Interviewer: This site on a bacterial clan AA aspartic protease poses a mixed chemical problem: an antibody must cover greasy strands while accommodating the acidic and basic side chains around them.

The target sequence is MQGIIDKNLVPKIQGVFVVGRKNWIPLDTVLDTGFNDEFCLPRKYFDECDLRFVGTDKYVLANGATVTEAIYLGTIVIDNTLLTALVSLTDDHKALIGTRLLDGKIATLDFKTYEVIVEE

The starting antibody Fv is VH: QVQLVQSGAEVKKPGASVKVSCKASGYTFTSDLINWVRQAPGQGLEWMGWILPSGGRTNYAQKVQGRVTMTADTSTSTAYMDLRSLRSDDTAVYYCARWDTFGASSEDTMKDVWGQGTTVTVSS VL: DIVMTQTPLSLSVTPGQPASISCKSSQSLDPVYGRSALYWYLQKPGQPPQLLIYEASNRASGVPDRFSGSGSGTDFTLKISRVEAEDVGIYYCMQSRELPKTFGQGTKVEIK

Predicted structure:
């Protein structure tokens, strides 16, 4: 997968979609090494997709509070390749690619050329 | 014609292990979860866990946590359920099942696929 | 774990008459996002289970329209408008709102 580092120094992956009922939905997608799951989808797309509930995760926030998060099964498109993935939801407008999708790969964030490359 | 074909019946002694296979055909094996469900004689259904063959993620029911390992071989489109330290109350028919995750049909319909079941008998 | 309770546990029905099966959950199955996580299965004698109803009210592919599901929260119902001989078996509700997935204890439906 390939992308850019934007003007705000945010690493992004280009050409990412979620598979919707009628079409592929293009996503503004951040490569987030602090996100330790597979994929995070903006909630506004939920009703356009056939996401299936498959479990929950729990997080402990810095203030000690516990948050329970629903996890879904969905299909994302990266490099014109369909990938079945575990998906969580966000109220943000940007999607996240997390470290579970990077496992076994080499991710290069080049802050000189502003390129993002993920290789096998 | 989506199919799940399971390995044959097994007879085991307490303390042994059993490995049940579930071979998938007619769909992209990595596109959906494989669930494992068991049914003791004359009893209801008990969910054991699932595996996502893409990436090998698993989730196990607490009752079998620590004794079960679910794996998938994407080169042969085969899922496995390995249950260790068998007890007599593990005697059951074991099913693998795939549920259509996407309703990929635009017809608002969904169909599941179940294996034929594998009888595991644990007796002295 | 969410406990699923079915009533009745056994039902003897004259052919052509309606049948109704109740399923109650120990916690609400209403989603935070998405769709209801309540499913109905039929296990015919000597067969694996098969899906009848998904997301509380939607019929699975190939399921006759005499089957209908309804309900929300903790109370769900499966109805068969006219029971036929092929409807004999054990009916299960199942929740997938949280793991572990859990089934009701089953309702055996027989023909008088």
């Amino acid at each position: 997968m390939q992308g850019i580092i934007d003007k705000n120094l945010v690493p992004k992956i280009q050409g990412v979609f979620v598979v919707g009922r009628k079409n592929w939905i293009p996503l503004d997608t951040v490569l987030d090494t602090g996100f330790n799951d597979e994929f995070c989808l903006p909630r506004k797309y939920f009703d356009e997709c056939d996401l299936r509930f498959v479990g929950t995760d729990k997080y402990v926030l810095a203030n000690g509070a516990t948050v329970t998060e629903a996890i879904y099964l969905g299909t994302i498109v990266i490099d014109n390749t369909l990938l079945t993935a575990l998906v969580s939801l966000t109220d943000d407008h940007k999607a996240l690619i997390g470290t579970r999708l990077l496992d076994g790969k080499i991710a290069t964030l080049d802050f000189k050329t502003y390129e993002v490359i993920v290789e096998e | 014609q989506v199919q799940l074909v399971q390995s044959g019946a097994e007879v085991k002694k307490p303390g042994a292990s059993v490995k049940v296979s579930c071979k998938a055909s007619g769909y992209t094996f990595t596109s959906d979860l494989i669930n494992w469900v068991r049914q003791a004689p004359g009893q209801g259904l008990e969910w054991m866990g699932w595996i996502l063959p893409s990436g090998g993620r698993t989730n196990y029911a607490q009752k079998v946590q620590g004794r079960v390992t679910m794996t998938a071989d994407t080169s042969t489109s085969t899922a496995y359920m390995d249950l260790r330290s068998l007890r007599s109350d593990d005697t059951a028919v074991y099913y693998c099942a795939r549920w259509d995750t996407f309703g990929a049909s635009s017809e608002d319909t969904m169909k599941d696929v179940w294996g034929q079941g594998t009888t595991v008998t644990v007796s002295s | 774990d969410i406990v699923m309770t079915q009533t009745p546990l056994s039902l003897s029905v004259t052919p052509g008459q309606p049948a109704s099966i109740s399923c109650k959950s120990s916690q609400s199955l209403d989603p935070v996002y998405g769709r209801s996580a309540l499913y109905w299965y039929l296990q015919k004698p000597g067969q694996p289970p098969q899906l009848l109803i998904y997301e509380a009210s939607n019929r699975a592919s190939g399921v006759p329209d005499r089957f209908s599901g309804s309900g929300s929260g903790t109370d769900f119902t499966l109805k068969i408008s006219r029971v036929e001989a092929e409807d004999v078996g054990i009916y299960y509700c199942m929740q997938s709102r949280e793991l572990p997935k859990t089934f009701g204890q089953g309702t055996k439906v027989e023909i008088k």

Numbering runs sequentially along each chain. What do we have to go on?

Designer: Every structure and binding verdict here is computed, not measured. In the starting model, the heavy chain covers target R52, V54, L73 and L86, while the light chain reaches R43, V54, G55 and L89. Each mutant is compared with the parent sequence, the best design so far.

Interviewer: Take D to Y at heavy position 32, in CDR-H1, where the aspartate grazes target L73 and T84. Is predicted binding preserved, improved or reduced?

Designer: Reduced. The model cannot place the antibody confidently, perhaps because the ring lacks room.

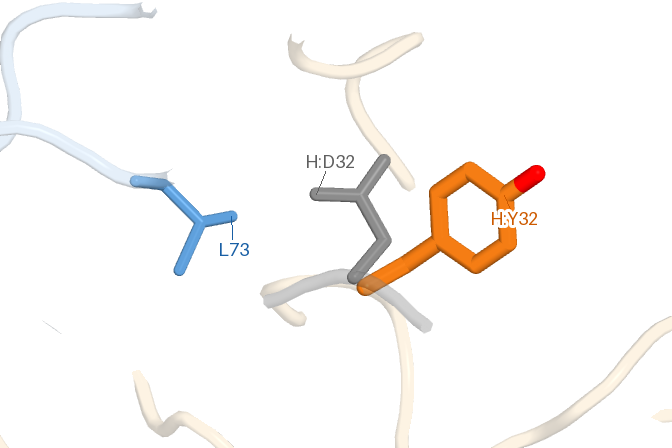
Heavy D to Y at position 32 near target L73, with the old side chain gray, the new one orange and target residues blue. Each close-up shows one of several predicted models, with close polar atoms joined by dashes; a bond that most other predictions lack is treated as absent in the text.

Interviewer: Light Y33, in CDR-L1, hydrogen-bonds to target R43 and rests against R43 and L89. Does Y to G at position 33 strengthen predicted binding?

Designer: No, it roughly matches the parent sequence. Glycine only brushes target F46, and heavy W50 stops packing against V54. The tyrosine's contacts seem dispensable.

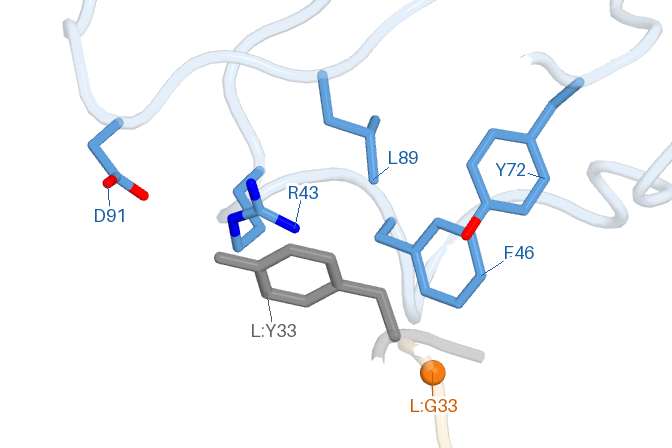
Light Y to G at position 33, with target R43, F46, Y72 and L89.

Interviewer: Heavy S54, in CDR-H2, lightly touches target L83 and T84. Tell me whether S to L at position 54 improves modelled affinity.

Designer: No, it drops, and no reliable pose emerges. Leucine may be too bulky here.

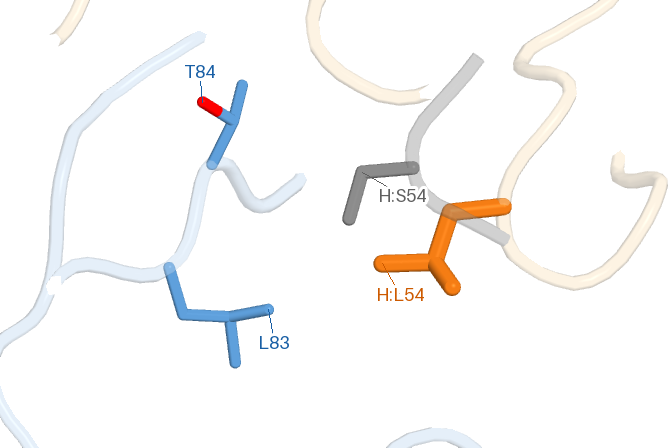
Heavy S to L at position 54, beside target L83 and T84.

Interviewer: Heavy T30 just reaches target T84. How does predicted binding respond to T to S at position 30?

Designer: It is reduced, with no dependable pose. So faint a contact doesn't explain why losing a methyl group matters.

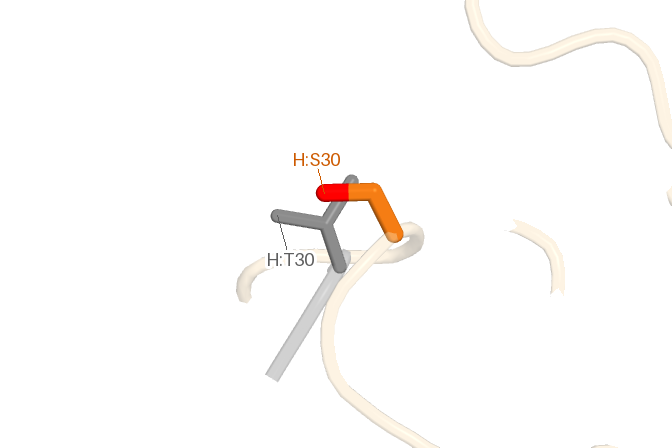
Heavy T to S at position 30, with no target residue close enough to draw.

Interviewer: Back to heavy S54, skimming target L83 and T84. Is S to G at position 54 expected to bind more strongly?

Designer: No, about equally. Glycine makes no lasting contact. Together with the leucine result, this suggests the position accepts shrinking better than growth.

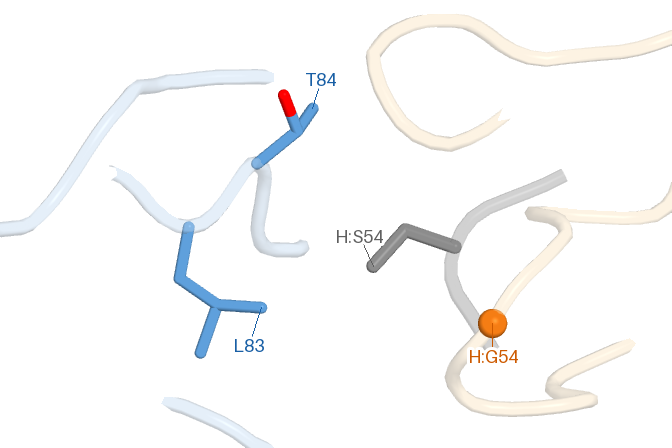
Heavy S to G at position 54, beside target L83 and T84.

Interviewer: Now W to F at heavy position 99, with L to E at light position 99. The tryptophan lies against target R52, the leucine against V54 and G55. Does computed affinity improve?

Designer: No, it drops, and the placement becomes uncertain. A smaller ring may cover the arginine less well, or glutamate may dislike its nonpolar neighbours; this mutant cannot separate the two.

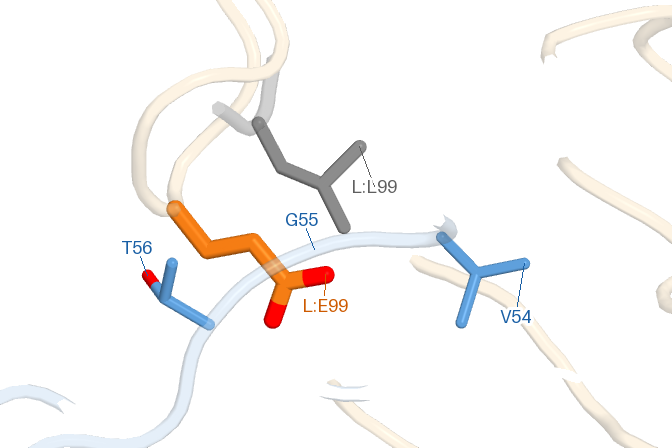
Light L to E at position 99, with target V54, G55 and T56.

Interviewer: Heavy F102, in CDR-H3, sits against target G74. With F to Q at position 102, is predicted binding preserved, improved or reduced?

Designer: Preserved. Glutamine keeps that contact and hydrogen-bonds to target T75, so a ring appears optional. The parent sequence is still the starting design.

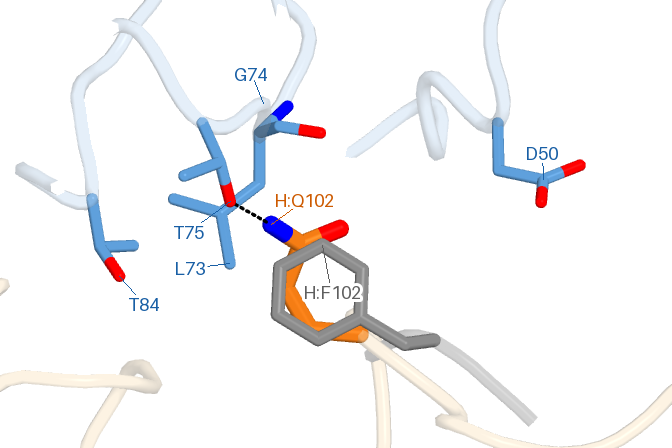
Heavy F to Q at position 102 near target L73, G74 and T75, with the old binder overlaid on the new pose.

Interviewer: Light A37 has no consistent target contact. Does A to L at position 37 bring stronger modelled binding?

Designer: Yes, and this becomes the parent sequence. Leucine reaches target F53, plausibly burying greasy surface that alanine leaves exposed. Heavy L52 also gains packing with T84 and A85, and heavy S54 hydrogen-bonds to the T84 backbone, though light Y33 stops packing against R43 and L89.

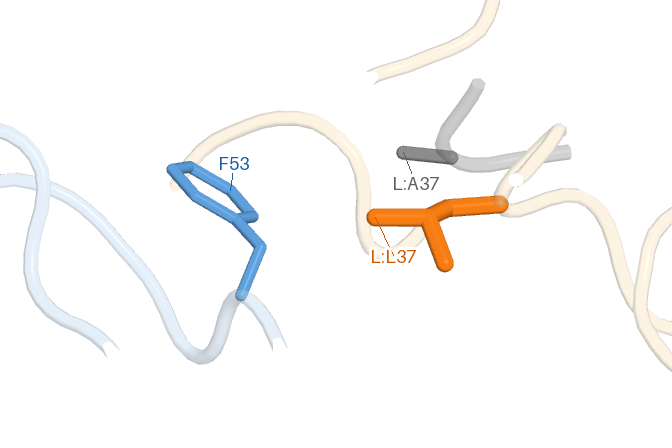
Light A to L at position 37, with target F53.

Interviewer: Next come heavy S to R at position 31 and S to G at position 54. S31 now grazes target T84, while S54 bonds to its backbone. Does predicted affinity improve?

Designer: No, it drops sharply, leaving no trustworthy pose. Arginine may crowd the interface, and glycine, though tolerated earlier, now removes a hydrogen-bonding hydroxyl. Either could be responsible.

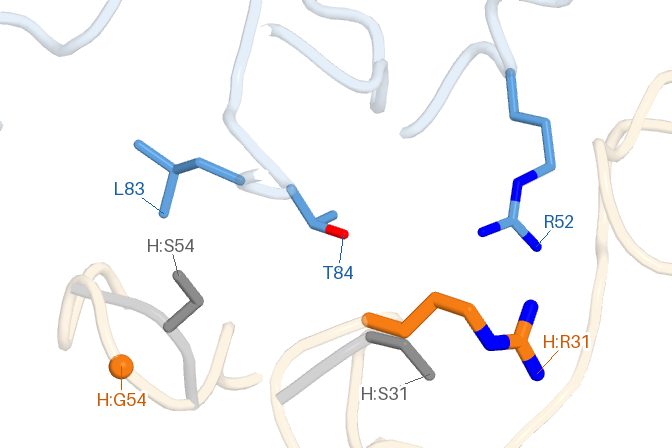
Heavy S to R at position 31 and S to G at position 54, with target R52, L83 and T84.

Interviewer: Heavy L52 nestles against target L73, T84, A85 and L86. What happens to predicted binding with L to F at position 52?

Designer: It is reduced, and the model finds no convincing arrangement. The ring may fit poorly in this parent sequence's pose.

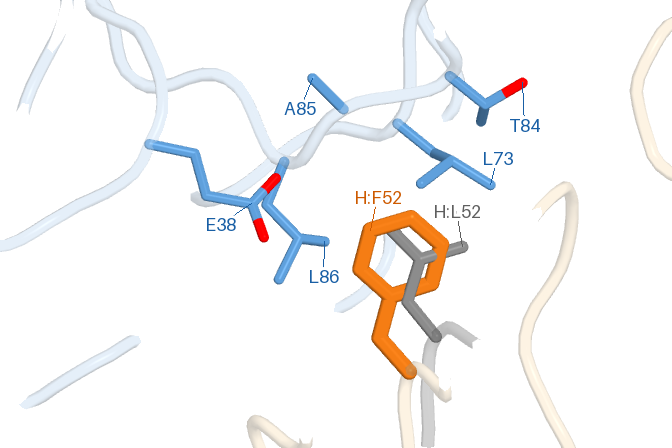
Heavy L to F at position 52, with target E38, L73, T84, A85 and L86.

Interviewer: Light Y33 now leans on target F46 and Y72. Does Y to R at position 33 strengthen computed binding?

Designer: Yes, giving a new parent sequence. Arginine stays against F46 and hydrogen-bonds to the backbones of target F46, C49 and L51. Carbonyls at a helix end suit its positive charge, which may outweigh having target R21 nearby. Heavy D32 and D100 gain salt bridges to target R52, while heavy R57 loses one to D57 and heavy W50 loses its bond to V54.

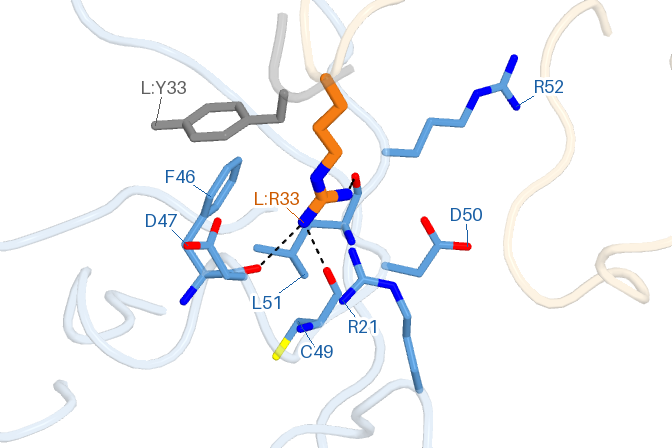
Light Y to R at position 33, with target R21, F46, C49 and L51.

Interviewer: Consider L to F at heavy position 52 with L to H at light position 99. The heavy leucine contacts target L73, T84, A85 and L86; the light one contacts G55 and D57 and shares a backbone hydrogen bond with T56. Does modelled affinity improve?

Designer: Yes, greatly, and both mutations enter the parent sequence. Phenylalanine keeps the leucine's partners and adds E38, while histidine only brushes T56. Heavy W50 regains its V54 bond and meets I71, and the heavy G55 backbone bonds to R100, although the heavy D32 salt bridge and S54 hydrogen bond disappear. Since phenylalanine alone fares worse earlier, light H99, light R33 or both may let the ring settle. Neither mutation can claim the gain alone.

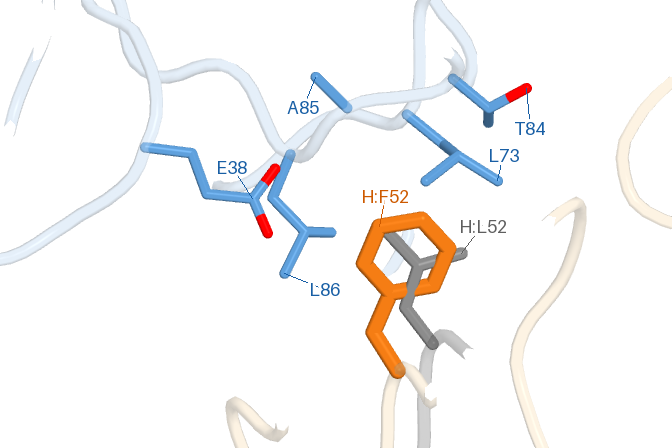
Heavy L to F at position 52, with target E38, L73, T84, A85 and L86.

Interviewer: Take T to L at heavy position 101 with E to Q at light position 98. The threonine packs against target R52 and L73, its backbone bonding to R52; the glutamate has no stable contact. Is predicted binding preserved, improved or reduced?

Designer: Greatly reduced, and the pose changes. Leucine only skims target D50, T75 and T84, while glutamine meets T81. Losing the threonine's fit may dislodge the antibody, but the charge change could contribute.

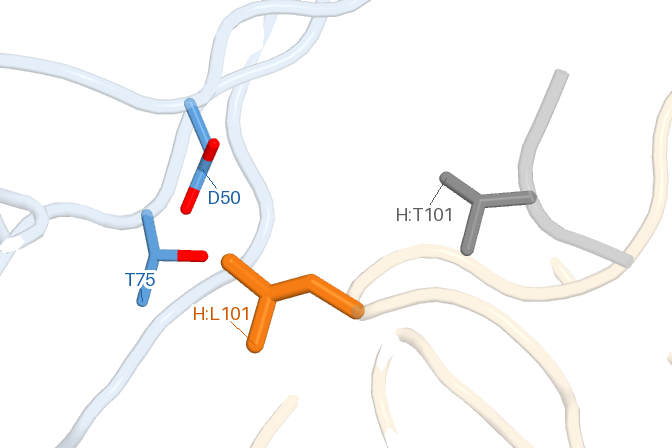
Heavy T to L at position 101 near target D50 and T75, with the old binder overlaid on the new pose.

Interviewer: Does A to T at heavy position 104, with E to Q at light position 98, bring stronger predicted binding? Neither original residue steadily touches the target.

Designer: No, it weakens markedly. Threonine makes no steady contact and glutamine grazes target F53. Heavy R57 loses packing with D37, light V32 with F53, and light K101 loses its bond to V54. The effect may be indirect, through loop shape.

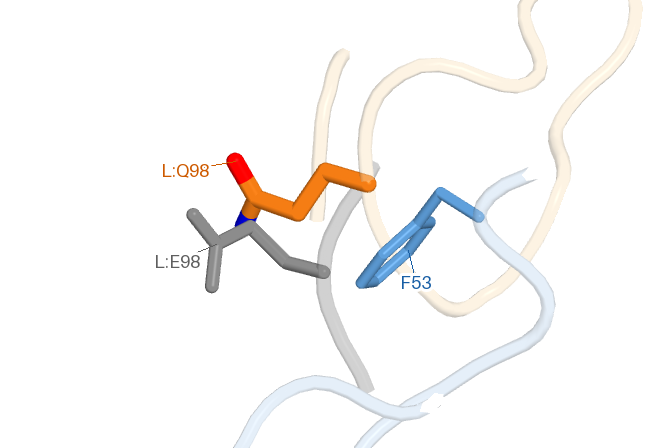
Light E to Q at position 98, with target F53.

Interviewer: Pair A to T at heavy position 104 with R to L at light position 97. The alanine lacks steady contacts, and the arginine brushes target F53. Does expected affinity improve?

Designer: No, it falls steeply. The new residues touch no more than the old. Light H99 gains target G55, but heavy W50 and R57 lose packing with I71, and R57 with D37. Heavy T104 is a suspect, appearing in both weakened mutants that carry it, but is never tested alone.

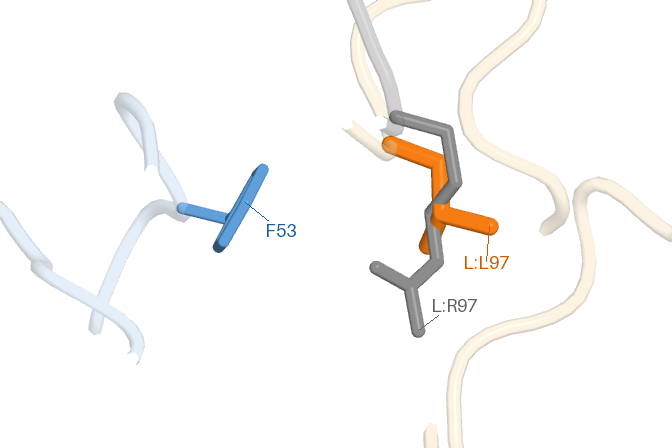
Light R to L at position 97, with target F53.

Interviewer: Which design comes out best overall?

Designer: The one carrying heavy F52 and light R33, L37 and H99. Its interface is confidently modelled, and its predicted binding far exceeds the starting design's.

Its sequence is VH: QVQLVQSGAEVKKPGASVKVSCKASGYTFTSDLINWVRQAPGQGLEWMGWIFPSGGRTNYAQKVQGRVTMTADTSTSTAYMDLRSLRSDDTAVYYCARWDTFGASSEDTMKDVWGQGTTVTVSS VL: DIVMTQTPLSLSVTPGQPASISCKSSQSLDPVRGRSLLYWYLQKPGQPPQLLIYEASNRASGVPDRFSGSGSGTDFTLKISRVEAEDVGIYYCMQSREHPKTFGQGTKVEIK

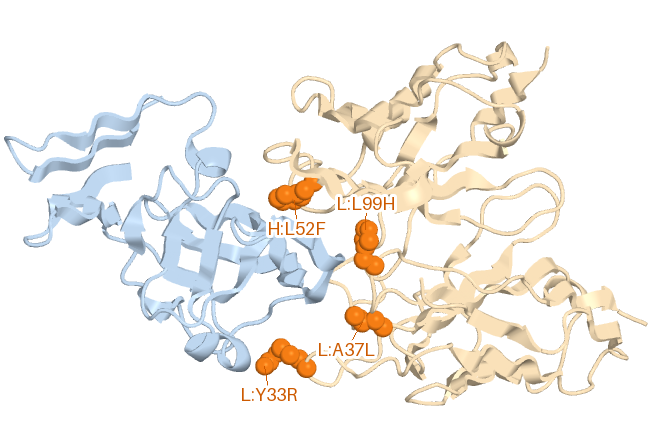
The final complex, with the target pale blue, the binder pale orange and side chains that differ from the start as orange spheres.

Interviewer: What does this target want from a binder?

Designer: The predictions favor hydrophobic cover for its strands: light L37 against F53, heavy W50 against I71 and L86, and heavy F52 across L73 and T84 to L86, that ring succeeding only alongside light R33 and H99. Around this, they favor arginines: light R33 at the helix bearing F46 and D47, light R35 pairing with D50, and heavy R57 with D37 and D57. Heavy T101 holds target R52 and L73, while heavy position 102 accepts a ring or an amide.

They disfavor bulk at heavy positions 32 and 54, serine at heavy 30, and the paired changes tried at heavy 31, 99, 101 and 104, where individual blame remains unresolved.